# Side-chain changes in a nanobody designed against a BolA family regulator

The target is a BolA family transcriptional regulator from Gammaproteobacteria: MILETLLRNTLTESLDPSVLDLENESHGHNVPENSETHFRLVIVSQMFDGLSRVGRHQLVYKAADEALQKGVHALAMQCFTESEWAKGPQRLSSPPCKGGMKKDRR

The starting binder is a nanobody (VHH): QLQLVESGGGLVQAGGSLRLSCTASGSASAMGWFRQGPGKEREFVAVIIVKLDFTYYVDSVKGRFTISRDNAKNTLYLQMNSLKSEDTAVYYCAAARLGERYFPYWGKGTRVTVSS

Structure prediction before any mutation:
Amino acid sequence: MILETLLRNTLTESLDPSVLDLENESHGHNVPENSETHFRLVIVSQMFDGLSRVGRHQLVYKAADEALQKGVHALAMQCFTESEWAKGPQRLSSPPCKGGMKKDRR
Amino acid sequence: QLQLVESGGGLVQAGGSLRLSCTASGSASAMGWFRQGPGKEREFVAVIIVKLDFTYYVDSVKGRFTISRDNAKNTLYLQMNSLKSEDTAVYYCAAARLGERYFPYWGKGTRVTVSS
Repeated sequence: MILETLLRNTLTESLDPSVLDLENESHGHNVPENSETHFRLVIVSQMFDGLSRVGRHQLVYKAADEALQKGVHALAMQCFTESEWAKGPQRLSSPPCKGGMKKDRR
Repeated sequence: QLQLVESGGGLVQAGGSLRLSCTASGSASAMGWFRQGPGKEREFVAVIIVKLDFTYYVDSVKGRFTISRDNAKNTLYLQMNSLKSEDTAVYYCAAARLGERYFPYWGKGTRVTVSS
């Protein structure tokens, strides 16, 4: 849990998030057991205000630079402002489908 | 309390330049510029995250505006070049300190008018 702790600390110190949900997903990939190479992140921060989706990803990567250099290969992230989070988290929505859900397209 | 004082606003012809300043009474973890045009909501312009030396700009000002700071003077700058009439607004300096949520500190604003 060394890289997870490093990620959590650097993101907290740099971005002051109100939500920081970080999960190691490495065991779902072809890597050794106990690897810290693949993470999923949900982060809510006022520091994202005014930033595009790409800008928010750039900011997170900048804050996470040390962990990325030390072995984190993938960081799948969802980045929200405080106002976006107050309206309801996007992670609860079903992904859009072509013309609706495959079954509901009917 | 963090106090913020903007200066450098004024009347300028399109294509001209202005440099805005914002002096802070102490250190901040993030500082930025926002603006409010006539009849519009306040909008983001640029930010600097001090610890990361990270800067970011809204697309409409990229390549024309440069945010910077002088740590010794606790002063934030916005160099605005190639000004357009749509840049006409009151420009606000905003800041946050570590552990504070939402930009709780704002200056009173400095007016920028770009004439054609």

The site takes in target residues Thr12 to Ser18, Gln46 to Ser52, and a helix from Val54 to Ala63. At the start, the binder's CDR2 and nearby framework make most of the contacts, while CDR3 hydrogen-bonds to target Gln46. Numbering is sequential along each chain and follows no antibody scheme. All structures and outcomes here are computed predictions, not measurements.

1. Gly99Glu changes a CDR3 glycine that just grazes target Asp16. Predicted binding is weaker than for the starting design, and the binder has no reliable placement. The loop may have little tolerance for a side chain here, and a carboxylate near Asp16 could add repulsion.

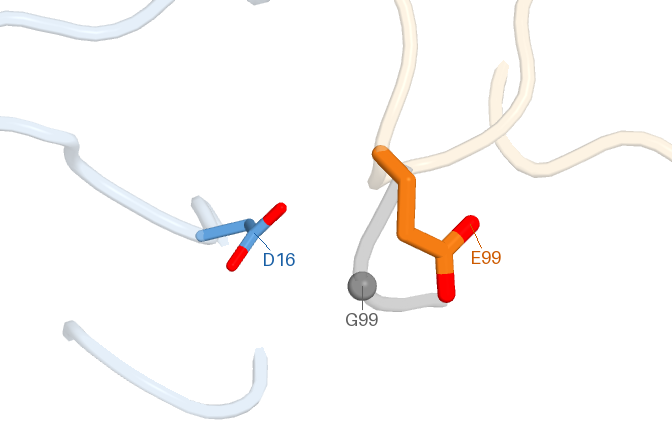
Gly99Glu beside target Asp16, with the old residue in gray, the new one in orange and the target in blue. Each close-up shows one of several predicted models, with close polar atoms joined by dashes; the description keeps to bonds found in a majority of the models.

2. Tyr102Phe removes the hydroxyl from a CDR3 tyrosine whose backbone hydrogen-bonds to target Gln46. The variant ranks lower, and its docking is uncertain. Phenylalanine could make the same backbone bond, so the contacts do not explain the loss.

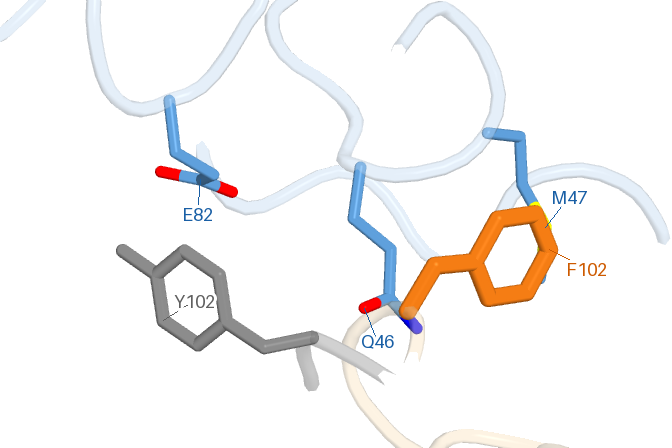
Tyr102Phe, overlaid on the earlier design's pose, with target Gln46, Met47 and Glu82.

3. Tyr102Gly removes the whole side chain from that same partner of target Gln46. It comes out ahead in the prediction and becomes the best design so far. Gly102 only brushes target Gln46 and Asp49, so any benefit is probably indirect, perhaps from letting CDR3 settle without a bulky ring.

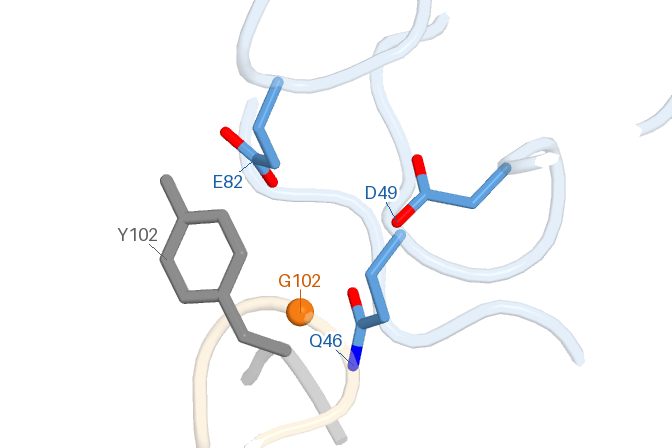
Tyr102Gly with target Gln46, Asp49 and Glu82.

4. Phe54Leu, made with Gly102 in place, changes a CDR2 ring lying against target Gln58, Leu59 and Lys62. Predicted binding is much weaker, with no well-defined complex. Leucine is still hydrophobic, but probably cannot cover this helix face as the broad, flat ring does.

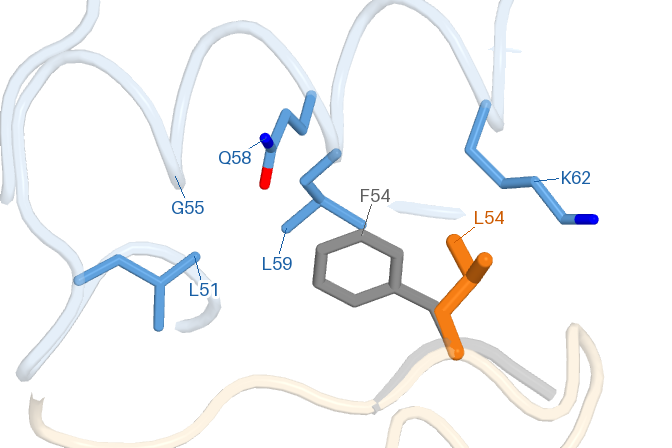
Phe54Leu, overlaid on the earlier design's pose, with target Gln58, Leu59 and Lys62.

5. Lys51Gly removes a CDR2 side chain that rests against target Glu13 and forms a salt bridge with it. The change is predicted to be harmful. Glycine keeps no consistent contact with the target, and the missing charge pair is the likely cost.

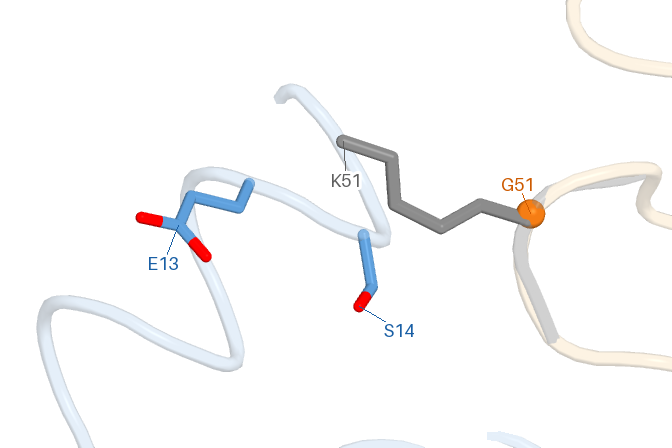
Lys51Gly with target Glu13 and Ser14.

6. Leu52Arg changes the CDR2 leucine nestled among target Ser14, Lys62 and Ala63. The variant ranks far lower and cannot be placed with confidence. A long, charged side chain probably fits poorly in this niche between helices, especially beside the positive Lys62.

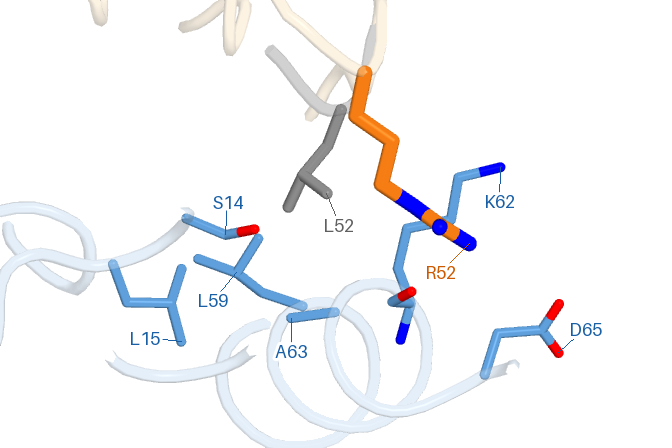
Leu52Arg, overlaid on the earlier design's pose, with target Ser14, Lys62, Ala63 and their neighbors.

7. Leu52Pro puts proline in place of the same leucine, against target Ser14, Lys62 and Ala63. This is computed to be strongly unfavorable, and no dependable binding mode emerges. Proline is nonpolar, but it has less reach and may distort the CDR2 backbone.

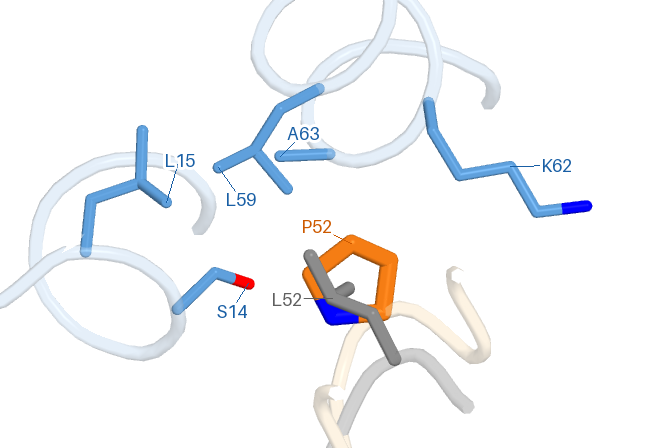
Leu52Pro with target Ser14, Leu15, Leu59, Lys62 and Ala63.

8. Leu98Arg changes a CDR3 leucine that leans on target Asp16. Predicted binding is stronger, and the change is carried forward. Arg98 lies against target Glu13 and Asp16, forms a salt bridge with Asp16, and hydrogen-bonds to the backbone of Thr12 and Glu13. A hydrogen-bond donor seems to suit this acidic edge better than leucine, even though binder Ala30 loses touch with target Met47.

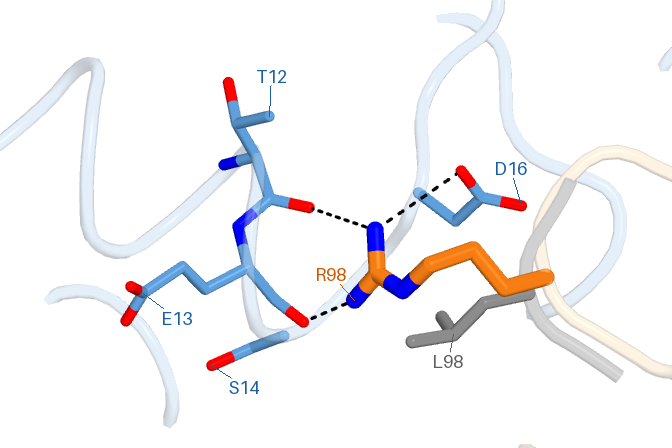
Leu98Arg with target Thr12, Glu13, Ser14 and Asp16.

9. Tyr56Met changes a residue just past CDR2 that covers target Leu51 and Gly55 and hydrogen-bonds to Ser52. The variant falls far behind the best design so far in the prediction, with its position on the target unresolved. Target Gly55 leaves a flat patch on the helix, which probably suits a ring better than a flexible chain.

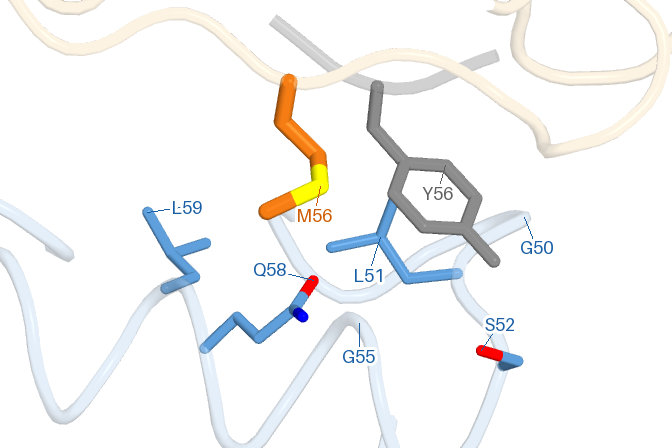
Tyr56Met with target Leu51, Ser52, Gly55 and their neighbors.

10. Leu52Tyr brings an aromatic ring to the leucine's place among target Ser14, Lys62 and Ala63. Predicted binding is much weaker, and there is no trustworthy model of the contacts. The niche may simply be too small for tyrosine.

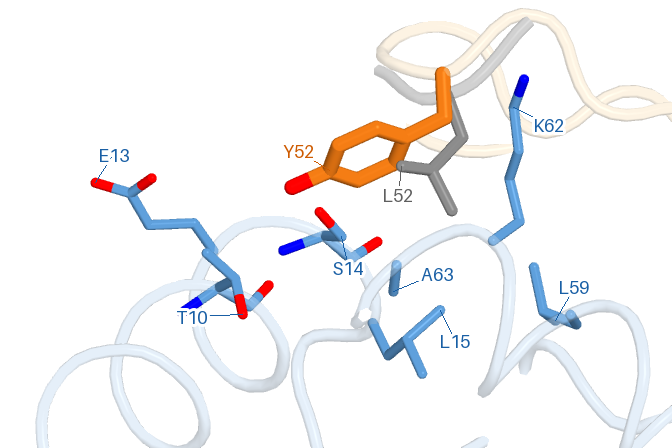
Leu52Tyr, overlaid on the earlier design's pose, with target Ser14, Lys62, Ala63 and their neighbors.

11. Leu52Pro returns, now with binder Arg98 present, replacing the leucine that touches target Ser14, Lys62 and Ala63. It again ranks far lower, without a settled docking. The added CDR3 contacts apparently cannot make up for the leucine.

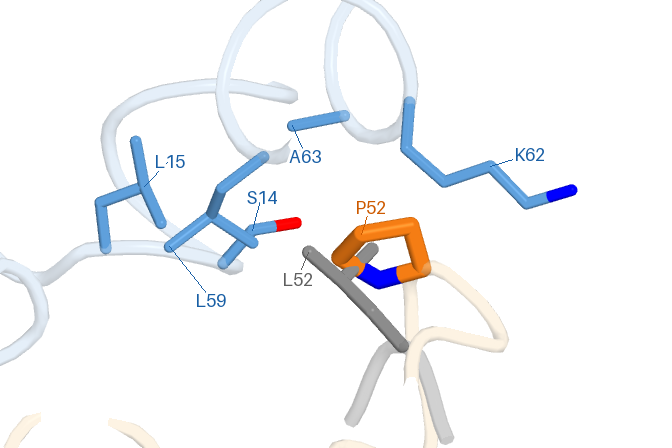
Leu52Pro with target Ser14, Leu15, Leu59, Lys62 and Ala63.

12. Tyr56Trp/Arg98Tyr changes both the tyrosine on target Leu51, Ser52 and Gly55 and the arginine on target Thr12, Glu13 and Asp16. The pair is predicted to be helpful and gives the best design so far. Trp56 gives up the bonds to target Ser52, but keeps Leu51 and Gly55 and extends to Val54 and Gln58. Tyr98 lacks the salt bridge, yet still lies against target Glu13 and Asp16 and bonds to the Thr12 backbone. Binder Ala30 also regains target Met47. Wider coverage of the helix is a plausible reason, but neither change can be credited alone.

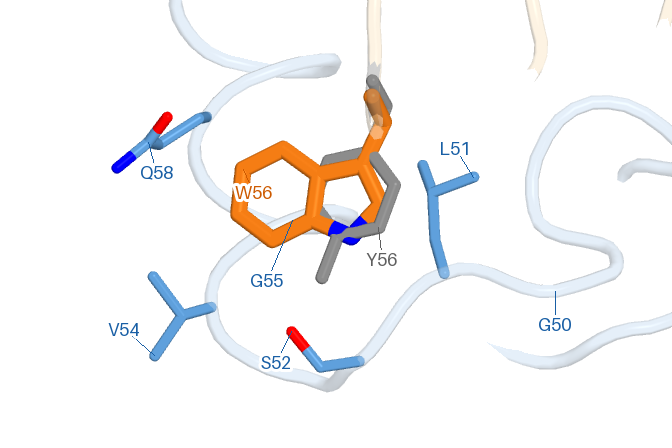
Tyr56Trp with target Leu51, Ser52, Val54, Gly55 and Gln58.

13. Leu52Trp/Phe103Ser changes the leucine on target Ser14, Lys62 and Ala63, along with a CDR3 ring resting on target Gln46 and Asp49. The combination is computed to be highly unfavorable and yields no convincing complex. Crowding at position 52, lost packing at 103, or both could be responsible.

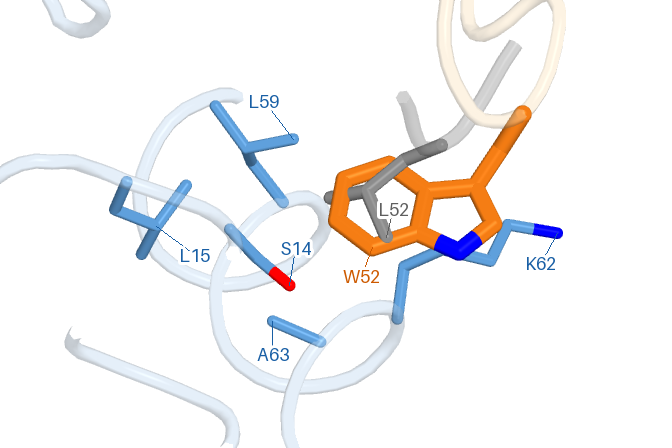
Leu52Trp with target Ser14, Leu15, Leu59, Lys62 and Ala63.

14. Trp56Met replaces the indole spanning target Leu51, Val54, Gly55 and Gln58. Predicted binding is much weaker. Methionine reaches all of these but Val54, and binder Phe44 picks up target Leu51, while the salt bridge from binder Lys51 to target Glu13 is lost. Methionine has now trailed both tyrosine and tryptophan, which suggests that the flat ring itself matters.

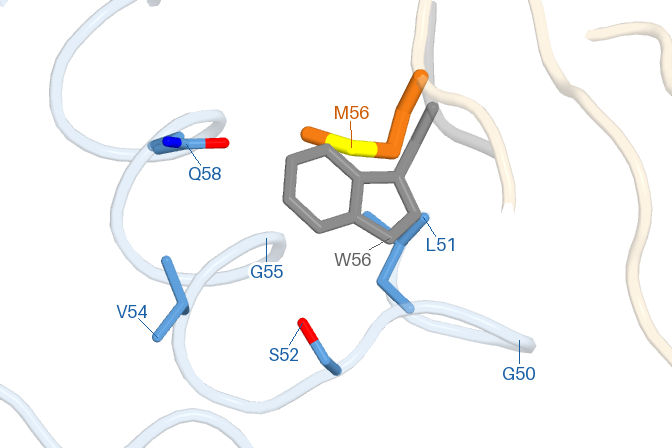
Trp56Met with target Leu51, Val54, Gly55 and Gln58.

15. Gly99Tyr changes the glycine whose backbone now hydrogen-bonds to target Asp16. The variant ranks far lower. That bond survives, but binder Lys51 loses its packing and salt bridge with target Glu13, and binder Tyr98 its bond to target Thr12. Both bond to the Glu13 backbone instead, and binder Arg97 gains a backbone bond to target Gln46. The added bulk seems to shift the neighboring contacts.

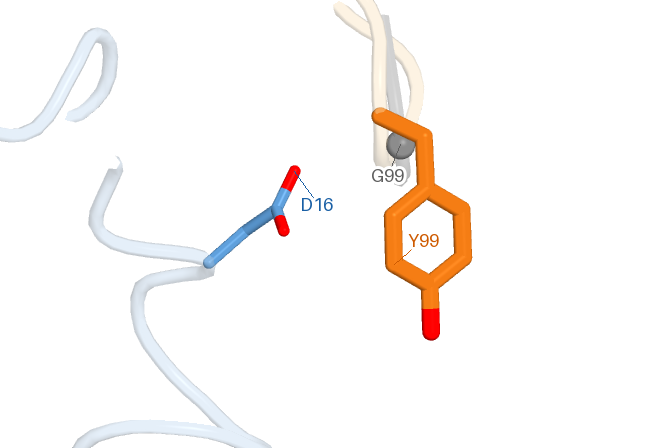
Gly99Tyr with target Asp16.

16. Ser29Arg lengthens a CDR1 residue that only skims target Met47. The change is predicted to be very harmful. Arg29 does pack against Met47, but binder Ile49 loses target Leu59, and binder Tyr98 loses target Thr12 and Asp16. The local gain probably comes at the expense of how the whole binder sits.

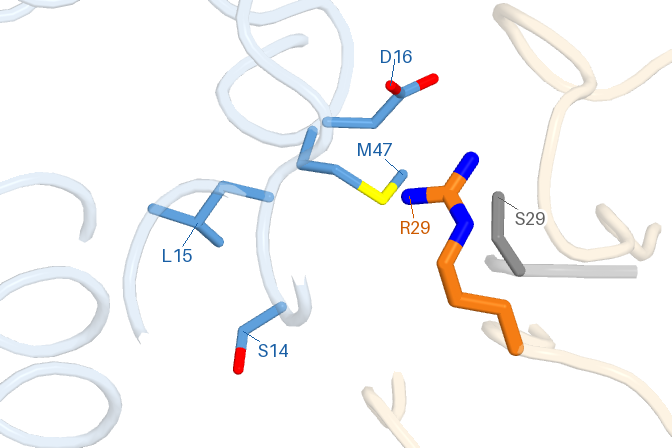
Ser29Arg with target Ser14, Leu15, Asp16 and Met47.

17. Arg97Asn/Gly99Lys changes a CDR3 arginine in marginal contact with target Asp16 and Gln46, and the glycine bonded to Asp16. The variant comes out far behind in the prediction. Binder Asn97 and Gly102 gain backbone bonds to target Gln46, but Lys99 finds no lasting partner. Binder Lys51 also loses target Glu13, and binder Tyr98 its bond to target Thr12. The two changes cannot be separated, though the result fits a preference for glycine at 99.

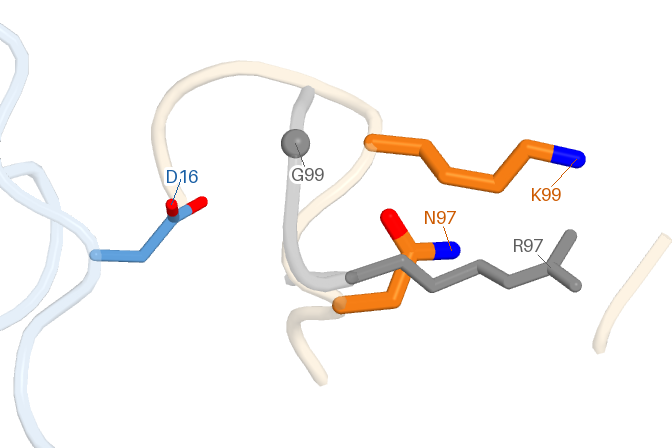
Arg97Asn/Gly99Lys with target Asp16.

The best design overall is variant 12, which carries Tyr56Trp/Leu98Tyr/Tyr102Gly relative to the start. It ranks far higher than the starting design, and its interface is predicted with confidence.

Its sequence is: QLQLVESGGGLVQAGGSLRLSCTASGSASAMGWFRQGPGKEREFVAVIIVKLDFTWYVDSVKGRFTISRDNAKNTLYLQMNSLKSEDTAVYYCAAARYGERGFPYWGKGTRVTVSS

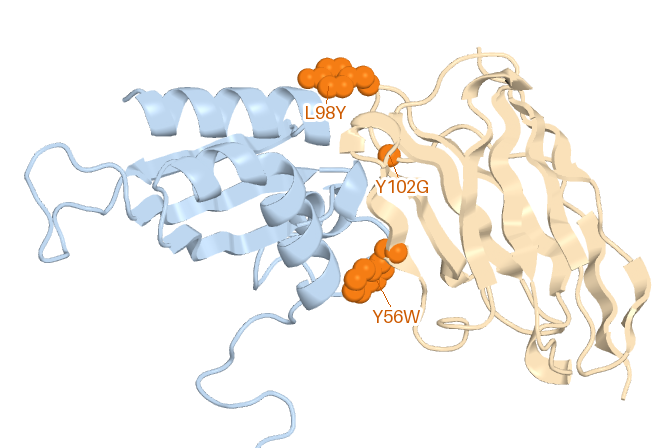
The final complex, with the target in pale blue, the binder in pale orange and the changes Tyr56Trp/Leu98Tyr/Tyr102Gly as orange spheres.

Against this target, the predictions favor a closely fitted hydrophobic core. That means leucine at binder position 52 among target Ser14, Lys62 and Ala63, phenylalanine at 54 over target Gln58, Leu59 and Lys62, and an aromatic ring at 56 over target Leu51 and Gly55. At the acidic edge formed by target Glu13 and Asp16, they favor lysine at binder position 51 and a large hydrogen-bond donor, arginine or tyrosine, at 98. Glycine is preferred at binder positions 99 and 102, in a loop where Glu100 bonds through its backbone to target Gln46, Arg101 pairs with target Glu82, and Phe103 rests on target Gln46 and Asp49.

The predictions disfavor charge, proline or a large ring at binder position 52, loss of the rings at 54 and 56, a side chain at 99, and arginine at 29. They also count against changes that add a local contact while disturbing established ones elsewhere in the interface.